# Mutating a nanobody against a HicA family toxin

The target is a HicA family toxin from a type II toxin-antitoxin system.

Target sequence: MGKHPDKHIRAALAYAERHGWAVVPSGKSAHAFCRLRCLQGHTEHQMSVWSTPRNPENHAKQIIRKVNECLPEQE

Starting nanobody, numbered sequentially along the chain: QVQLVESGGGLVQSGDSLRLSCTASGRTDRIDIMGWYRQAPGKRRELVADIDDDGDTNYADSVKGRFTISRDNTKDTVYLQMNSLKPEDTAVYYCNAFSLHRPQPYWGKGTQVTVSS

Structure prediction before any mutation:
């Protein structure tokens, strides 16, 4: 997968990967750049990342908020 | 560096209310998301509520209708009004802040909320 064109979305995706999320191919959707899925197997913790969101900073905020719903367990 | 200071925790009875506050300080870019997380003994830290700089809120299902998050952007302060408290709400409550310019989370040290039956 290539880099997302928006710098805030690129930073949010890097944040997601550092915090236990996988950046995976979007599958069939031409409008999605990728999908995010948590690595803890929570099916409710996933979202699409759009290629050309209407407001990229707001989209980046939503990525962060979704990742923060599934913080890694502290052992 | 952003420093978060929580206040408002304490010991209350079931059915009571508490209001938590958290102020962000330090030299920062705009804080885009502020929120509250909690961790009970033996449990994972979980989201309670968050709010962005436009006032858009998100709540855990377990607190909807009982808790209200609000934010004063002029003071970089977030509030959590906790009504109808239950013993199950007992936890350490942590303030969280996030800036898109420096995309890493900032955490407070936490404030204890204890709800007795």
């Amino acid at each position: 997968m290539g880099k997302h064109p928006d710098k805030h979305i690129r930073a949010a995706l890097a944040y997601a990967e550092r915090h236990g999320w996988a950046v995976v191919p979007s599958g069939k959707s031409a409008h999605a750049f990728c999908r995010l899925r948590c690595l803890q197997g929570h099916t409710e913790h996933q979202m699409s990342v759009w290629s050309t969101p209407r407001n990229p900073e707001n989209h980046a905020k939503q990525i962060i908020r979704k990742v923060n719903e599934c913080l890694p367990e502290q052992e | 560096q952003v420093q978060l200071v929580e206040s408002g925790g304490g010991l209350v009875q079931s059915g009571d209310s508490l209001r938590l506050s958290c102020t962000a300080s330090g030299r920062t870019d705009r804080i885009d998301i502020m929120g509250w997380y909690r961790q009970a003994p033996g449990k994972r830290r979980e989201l309670v509520a968050d709010i962005d700089d436009d006032g858009d809120t998100n709540y855990a299902d377990s607190v909807k209708g009982r808790f209200t998050i609000s934010r004063d952007n002029t003071k970089d302060t977030v509030y959590l009004q906790m009504n109808s408290l239950k013993p199950e709400d007992t936890a350490v409550y942590y303030c969280n802040a996030f800036s898109l310019h420096r995309p890493q989370p900032y955490w407070g040290k936490g404030t204890q909320v204890t709800v007795s039956s």

All structures and outcomes here were computed, and none was confirmed by experiment.

## Design 1: L100A and P103F

In the binder's CDR3, Leu100 lay against target Glu57, Ala60 and Lys61, while Pro103 touched Ala11 and made a backbone hydrogen bond to Arg18. The pair was predicted to weaken binding. No reliable pose emerged, so lost leucine contacts and crowding by phenylalanine both remained possible causes.

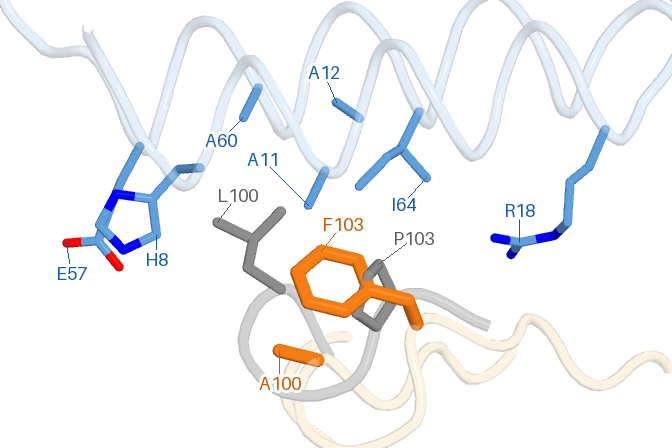
L100A and P103F near target Ala11, Arg18 and Glu57, with old side chains gray, new ones orange and target residues blue. Only one of the repeated predictions is pictured each time, with dashes for its possible hydrogen bonds; the text counts only contacts that most of the models share.

## Design 2: N58D and P105G

CDR2's Asn58 hydrogen-bonded to target Glu69, and CDR3's Pro105 rested on target Tyr15. Predicted binding stayed level. Neither replacement kept a lasting contact, though gains elsewhere, including binder Leu100 against target His8, may have compensated.

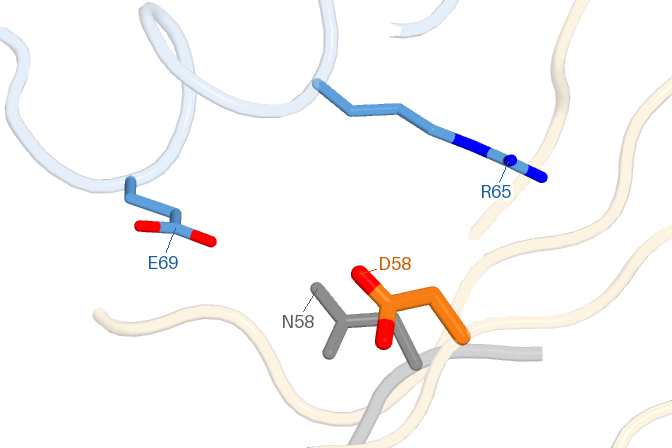
N58D beside target Arg65 and Glu69.

## Design 3: I33L

Ile33 in CDR1 sat against the target's helical Lys61, Ile64 and Arg65. The mutation made no appreciable difference to predicted binding. Leucine retained the latter two contacts, apparently a fair hydrophobic substitute.

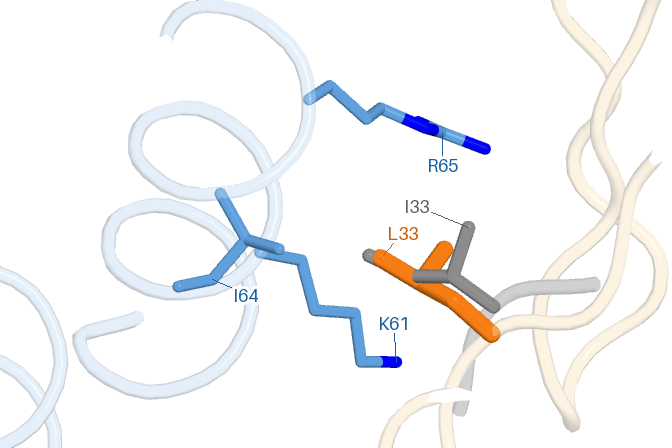
I33L with target Lys61, Ile64 and Arg65.

## Design 4: D52Y and D56W

Both CDR2 aspartates formed salt bridges with target Arg65; Asp52 also bridged to Lys61, and Asp56 added a backbone hydrogen bond to Arg65. Binding was predicted to weaken. The complex could not be modelled with confidence, plausibly because bulky, neutral rings suited this positive patch poorly.

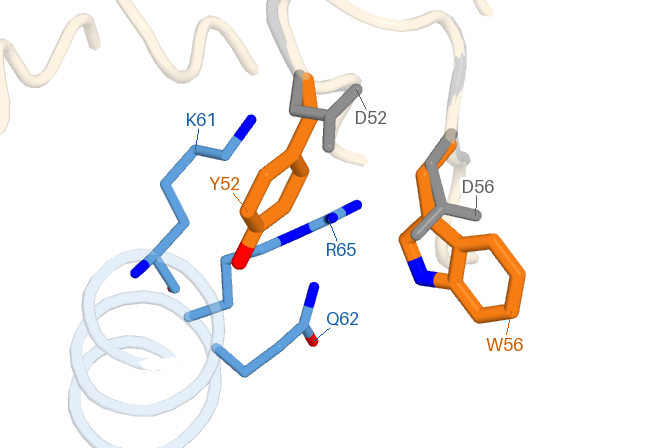
D52Y and D56W, laid onto the earlier pose, near target Lys61 and Arg65.

## Design 5: I33L and P103A

Binder Ile33 contacted target Lys61, Ile64 and Arg65, and Pro103 met Ala11 and Arg18. Together the mutations were predicted to strengthen binding, and this became the working design. Leu33 kept Ile64 and Arg65, Ala103 kept Ala11, and framework Tyr37 gained a hydrogen bond to target Asn68. Since I33L alone had been neutral, P103A probably made the difference, perhaps by relaxing CDR3.

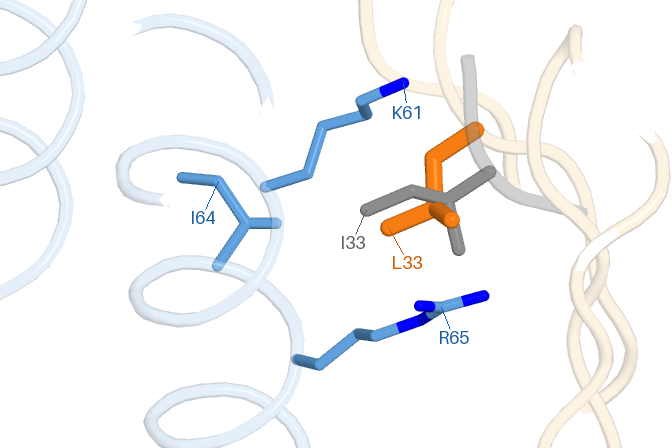
I33L against target Lys61, Ile64 and Arg65.

## Design 6: L100F and P105K

Binder Leu100 now touched target His8 and Ala60, while Pro105 still leaned on Tyr15. These mutations were predicted to weaken binding. The pose became uncertain; a larger ring may have fitted badly, or lysine may have been unwelcome near target Arg18.

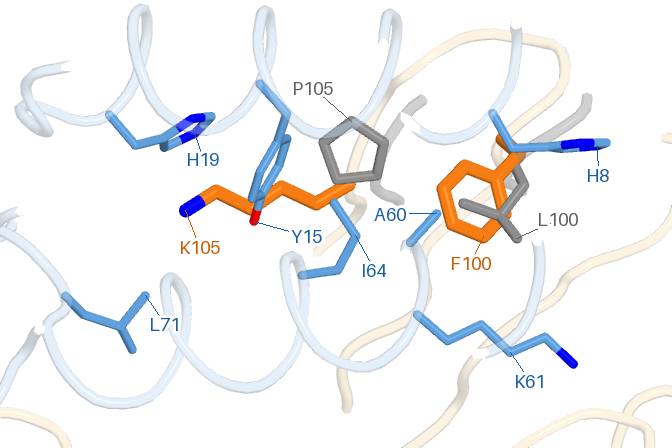
L100F and P105K near target His8, Tyr15 and Ala60.

## Design 7: D50F and H101Y

CDR2's Asp50 lay against target Arg65 and formed a salt bridge with it, whereas CDR3's His101 had no consistent partner. Predicted binding weakened sharply. No dependable pose remained. Losing the salt bridge was the likelier cause, although H101Y was not tested separately.

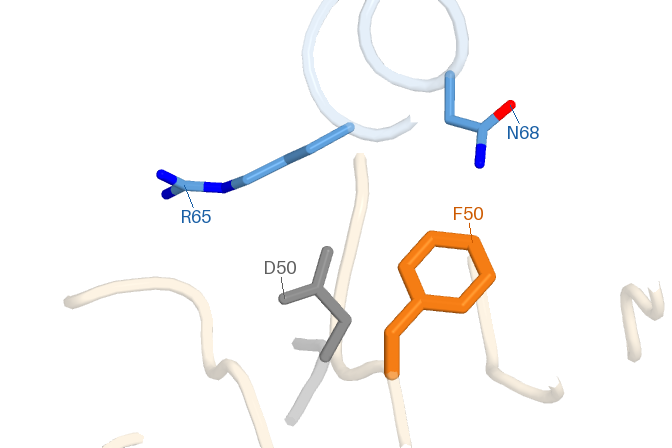
D50F near target Arg65 and Asn68.

## Design 8: R30N and D52G

Two salt bridges were involved: CDR1's Arg30 with target Glu57, and CDR2's Asp52 with target Lys61. The model predicted weaker binding. Neither neutral replacement held on to the target, suggesting that at least one charge pair mattered.

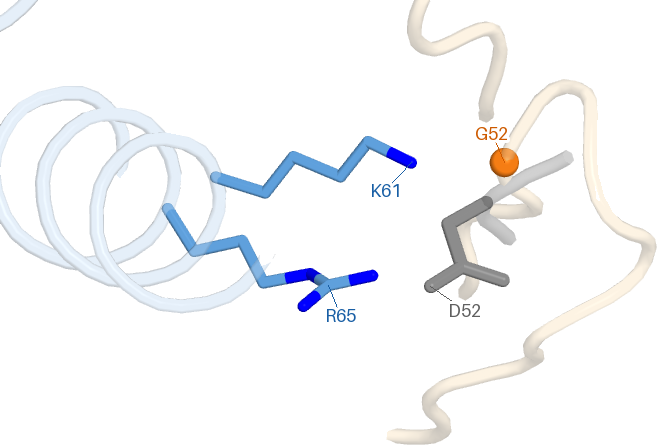
D52G near target Lys61 and Arg65.

## Design 9: D54R

CDR2's Asp54, initially bridged to target Lys61, now only grazed it and target Asn58. Arginine was predicted to strengthen binding and joined the working design. It hydrogen-bonded to target Asn58, despite lying near the similarly charged Lys61. Framework Arg44 gained a salt bridge to target Glu44, while binder Asp56 lost its bonds to Arg65. Arginine's longer reach and this rearrangement probably outweighed the repulsion.

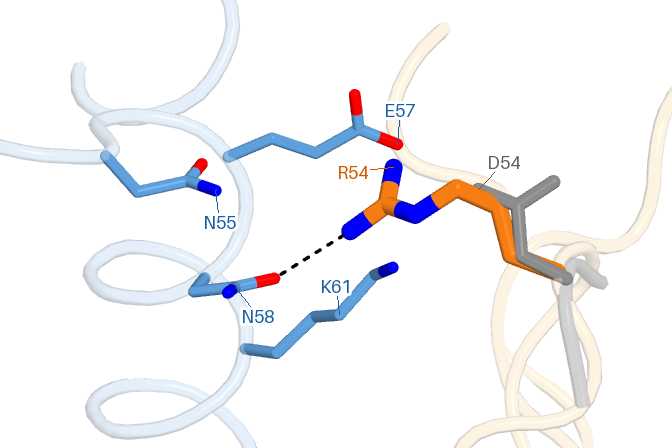
D54R near target Glu57, Asn58 and Lys61, with the old binder laid onto the new pose.

## Design 10: D50H and P105L

Binder Asp50 still paired with target Arg65, and Pro105 with Tyr15. A large weakening of binding was predicted. The model found no convincing pose. This second steep decline on replacing Asp50 pointed to its negative charge, though P105L may have contributed.

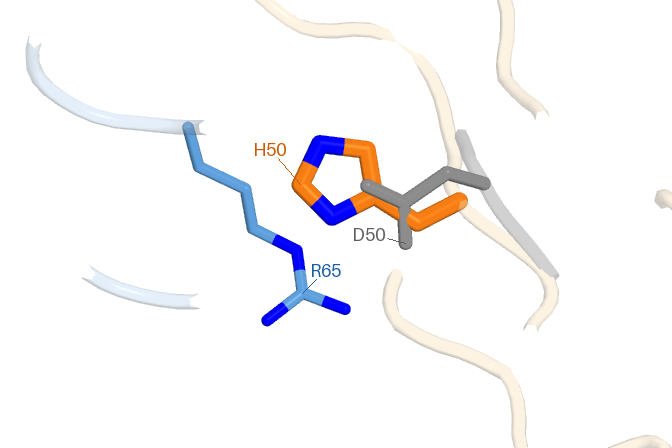
D50H, laid onto the earlier pose, beside target Arg65.

## Design 11: D32E

Asp32 in CDR1 sat near target Glu57, placing two negative charges together. Predicted binding was essentially unchanged. Glutamate merely brushed Glu57 and Lys61, apparently offering little while preserving the charge.

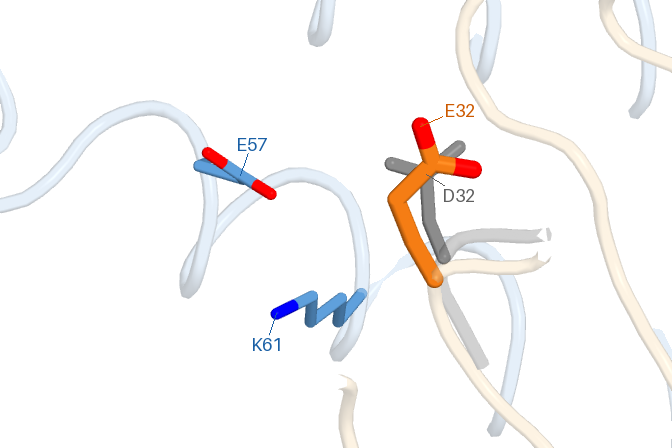
D32E near target Glu57 and Lys61.

## Design 12: D32F and P105G

Binder Asp32 faced target Glu57, and Pro105 lay on Tyr15. The combination was predicted to strengthen binding and was carried forward as the working design. Phe32 nestled against target His8, Glu57, Lys61 and Ile64, while Gly105 scarcely reached Tyr15. Binder Phe98 also gained contact with target Ala11. Exchanging a repelled charge for a ring spanning two helices plausibly helped, but neither mutation was tested alone.

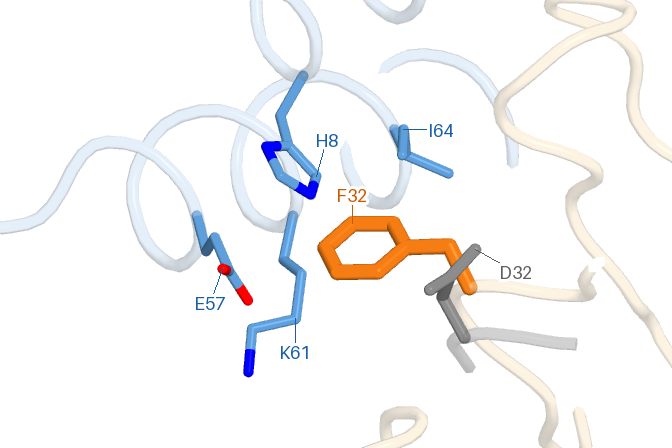
D32F among target His8, Glu57, Lys61 and Ile64.

## Design 13: Q104A

CDR3's Gln104 made only glancing contact with target Tyr15 and Arg18. The mutation left predicted binding about where it was. Alanine skimmed the same residues, suggesting that the longer side chain added little.

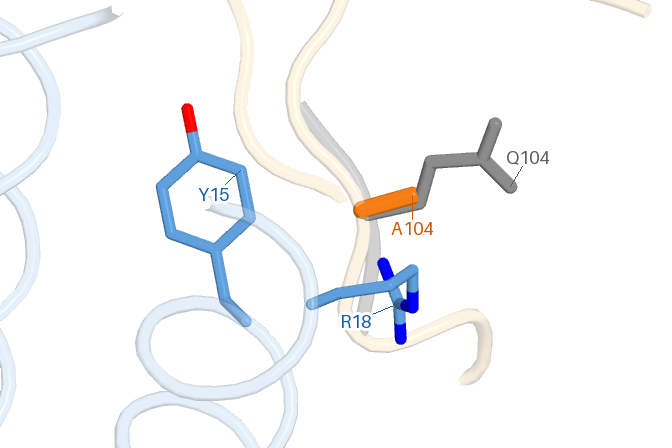
Q104A near target Tyr15 and Arg18.

## Design 14: L33P and F98K

Binder Leu33 touched target Lys61, and CDR3's Phe98 covered target Ala11, Tyr15 and Ile64. This pair was predicted to weaken binding greatly. No trustworthy pose resulted. Lysine would bring charge into a hydrophobic patch and proline could distort CDR1, so either might have been responsible.

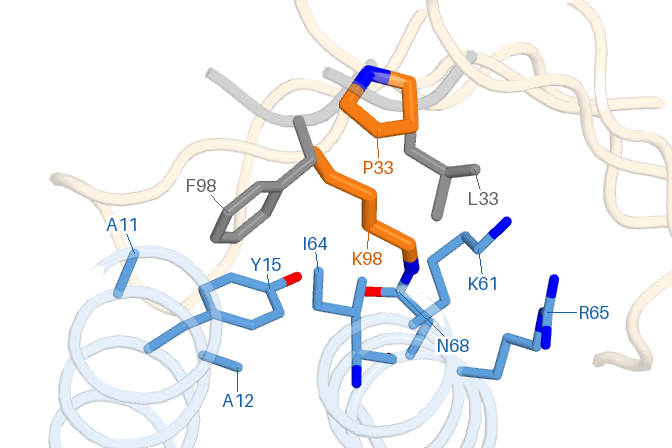
L33P and F98K, laid onto the earlier pose, near target Ala11, Tyr15, Lys61 and Ile64.

## Design 15: D56E and F98Y

Binder Asp56 lightly touched target Lys61, while Phe98 occupied the patch formed by Ala11, Tyr15 and Ile64. No clear change in binding was predicted. Glu56 formed a salt bridge with Lys61, and Tyr98 kept Tyr15 and Ile64 while hydrogen-bonding to the backbone of target Ala11 and Ala12. The cost of shielding polar groups from water may have offset these bonds.

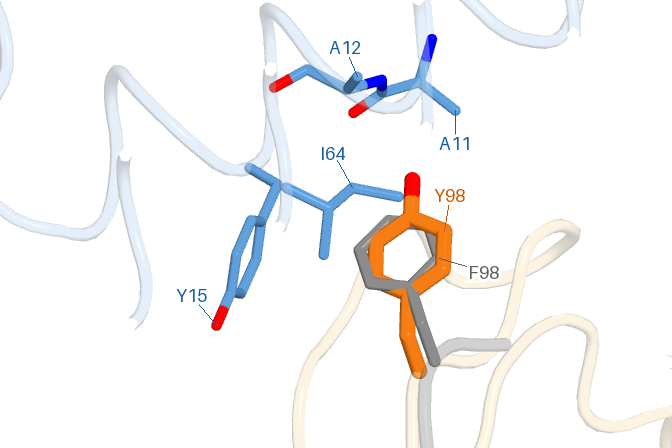
F98Y with target Ala11, Ala12, Tyr15 and Ile64.

## Design 16: T28M

Thr28 in CDR1 had no persistent contact with the target. Predicted binding held steady. Methionine found no partner either, consistent with a position outside the interface.

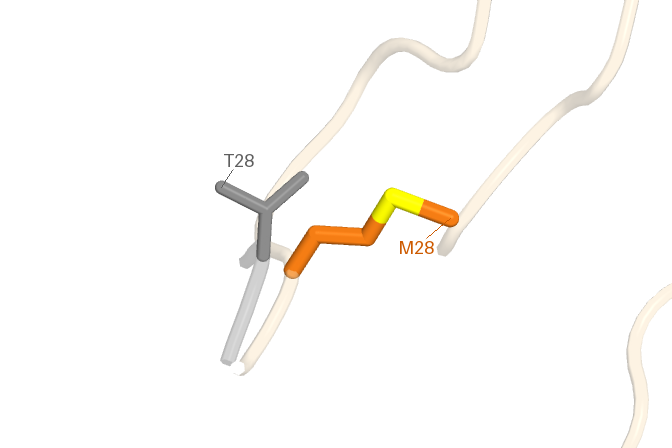
T28M, with no target residue close enough to be drawn.

## What the predictions favor

Design 12 was the best overall, carrying D32F, I33L, D54R, P103A and P105G. It was predicted to bind far more strongly than the starting nanobody, with moderate confidence in the modelled interface.

Final sequence: QVQLVESGGGLVQSGDSLRLSCTASGRTDRIFLMGWYRQAPGKRRELVADIDDRGDTNYADSVKGRFTISRDNTKDTVYLQMNSLKPEDTAVYYCNAFSLHRAQGYWGKGTQVTVSS

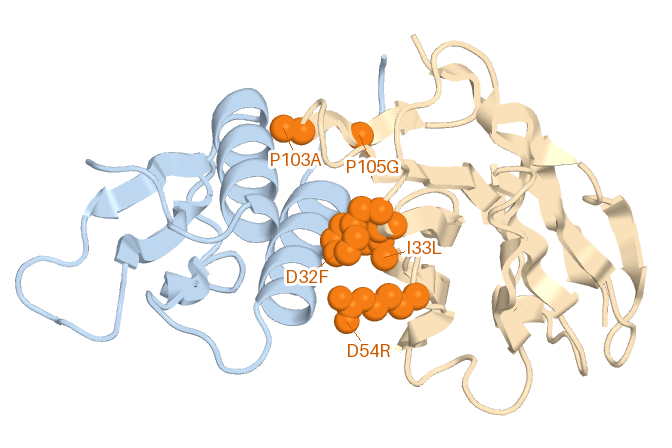
The final complex, with the target pale blue, the binder pale orange and side chains that differ from the start as orange spheres.

The predictions favored hydrophobic coverage of the target's helices: binder Phe32 across His8, Glu57, Lys61 and Ile64, and an aromatic residue at 98 over Ala11, Tyr15 and Ile64. Leucines at 33 and 100 flanked these rings, and small residues suited 103 and 105.

In CDR2, the preferred charges matched individual partners: Asp50 with target Arg65, Asp52 with Lys61, and Arg54 with Glu57, a salt bridge present in the final model. The framework also contributed, with Tyr37 and Trp107 against target Asn68 and Arg44 paired with target Glu44. Binder positions 28 and 104 appeared tolerant.

The predictions argued most strongly against designs that replaced Asp50 or combined proline at 33 with lysine at 98. Losing Asp52, replacing Leu100, or putting large side chains at 103 or 105 also looked risky. All these warnings came from paired mutations, so individual blame remained uncertain.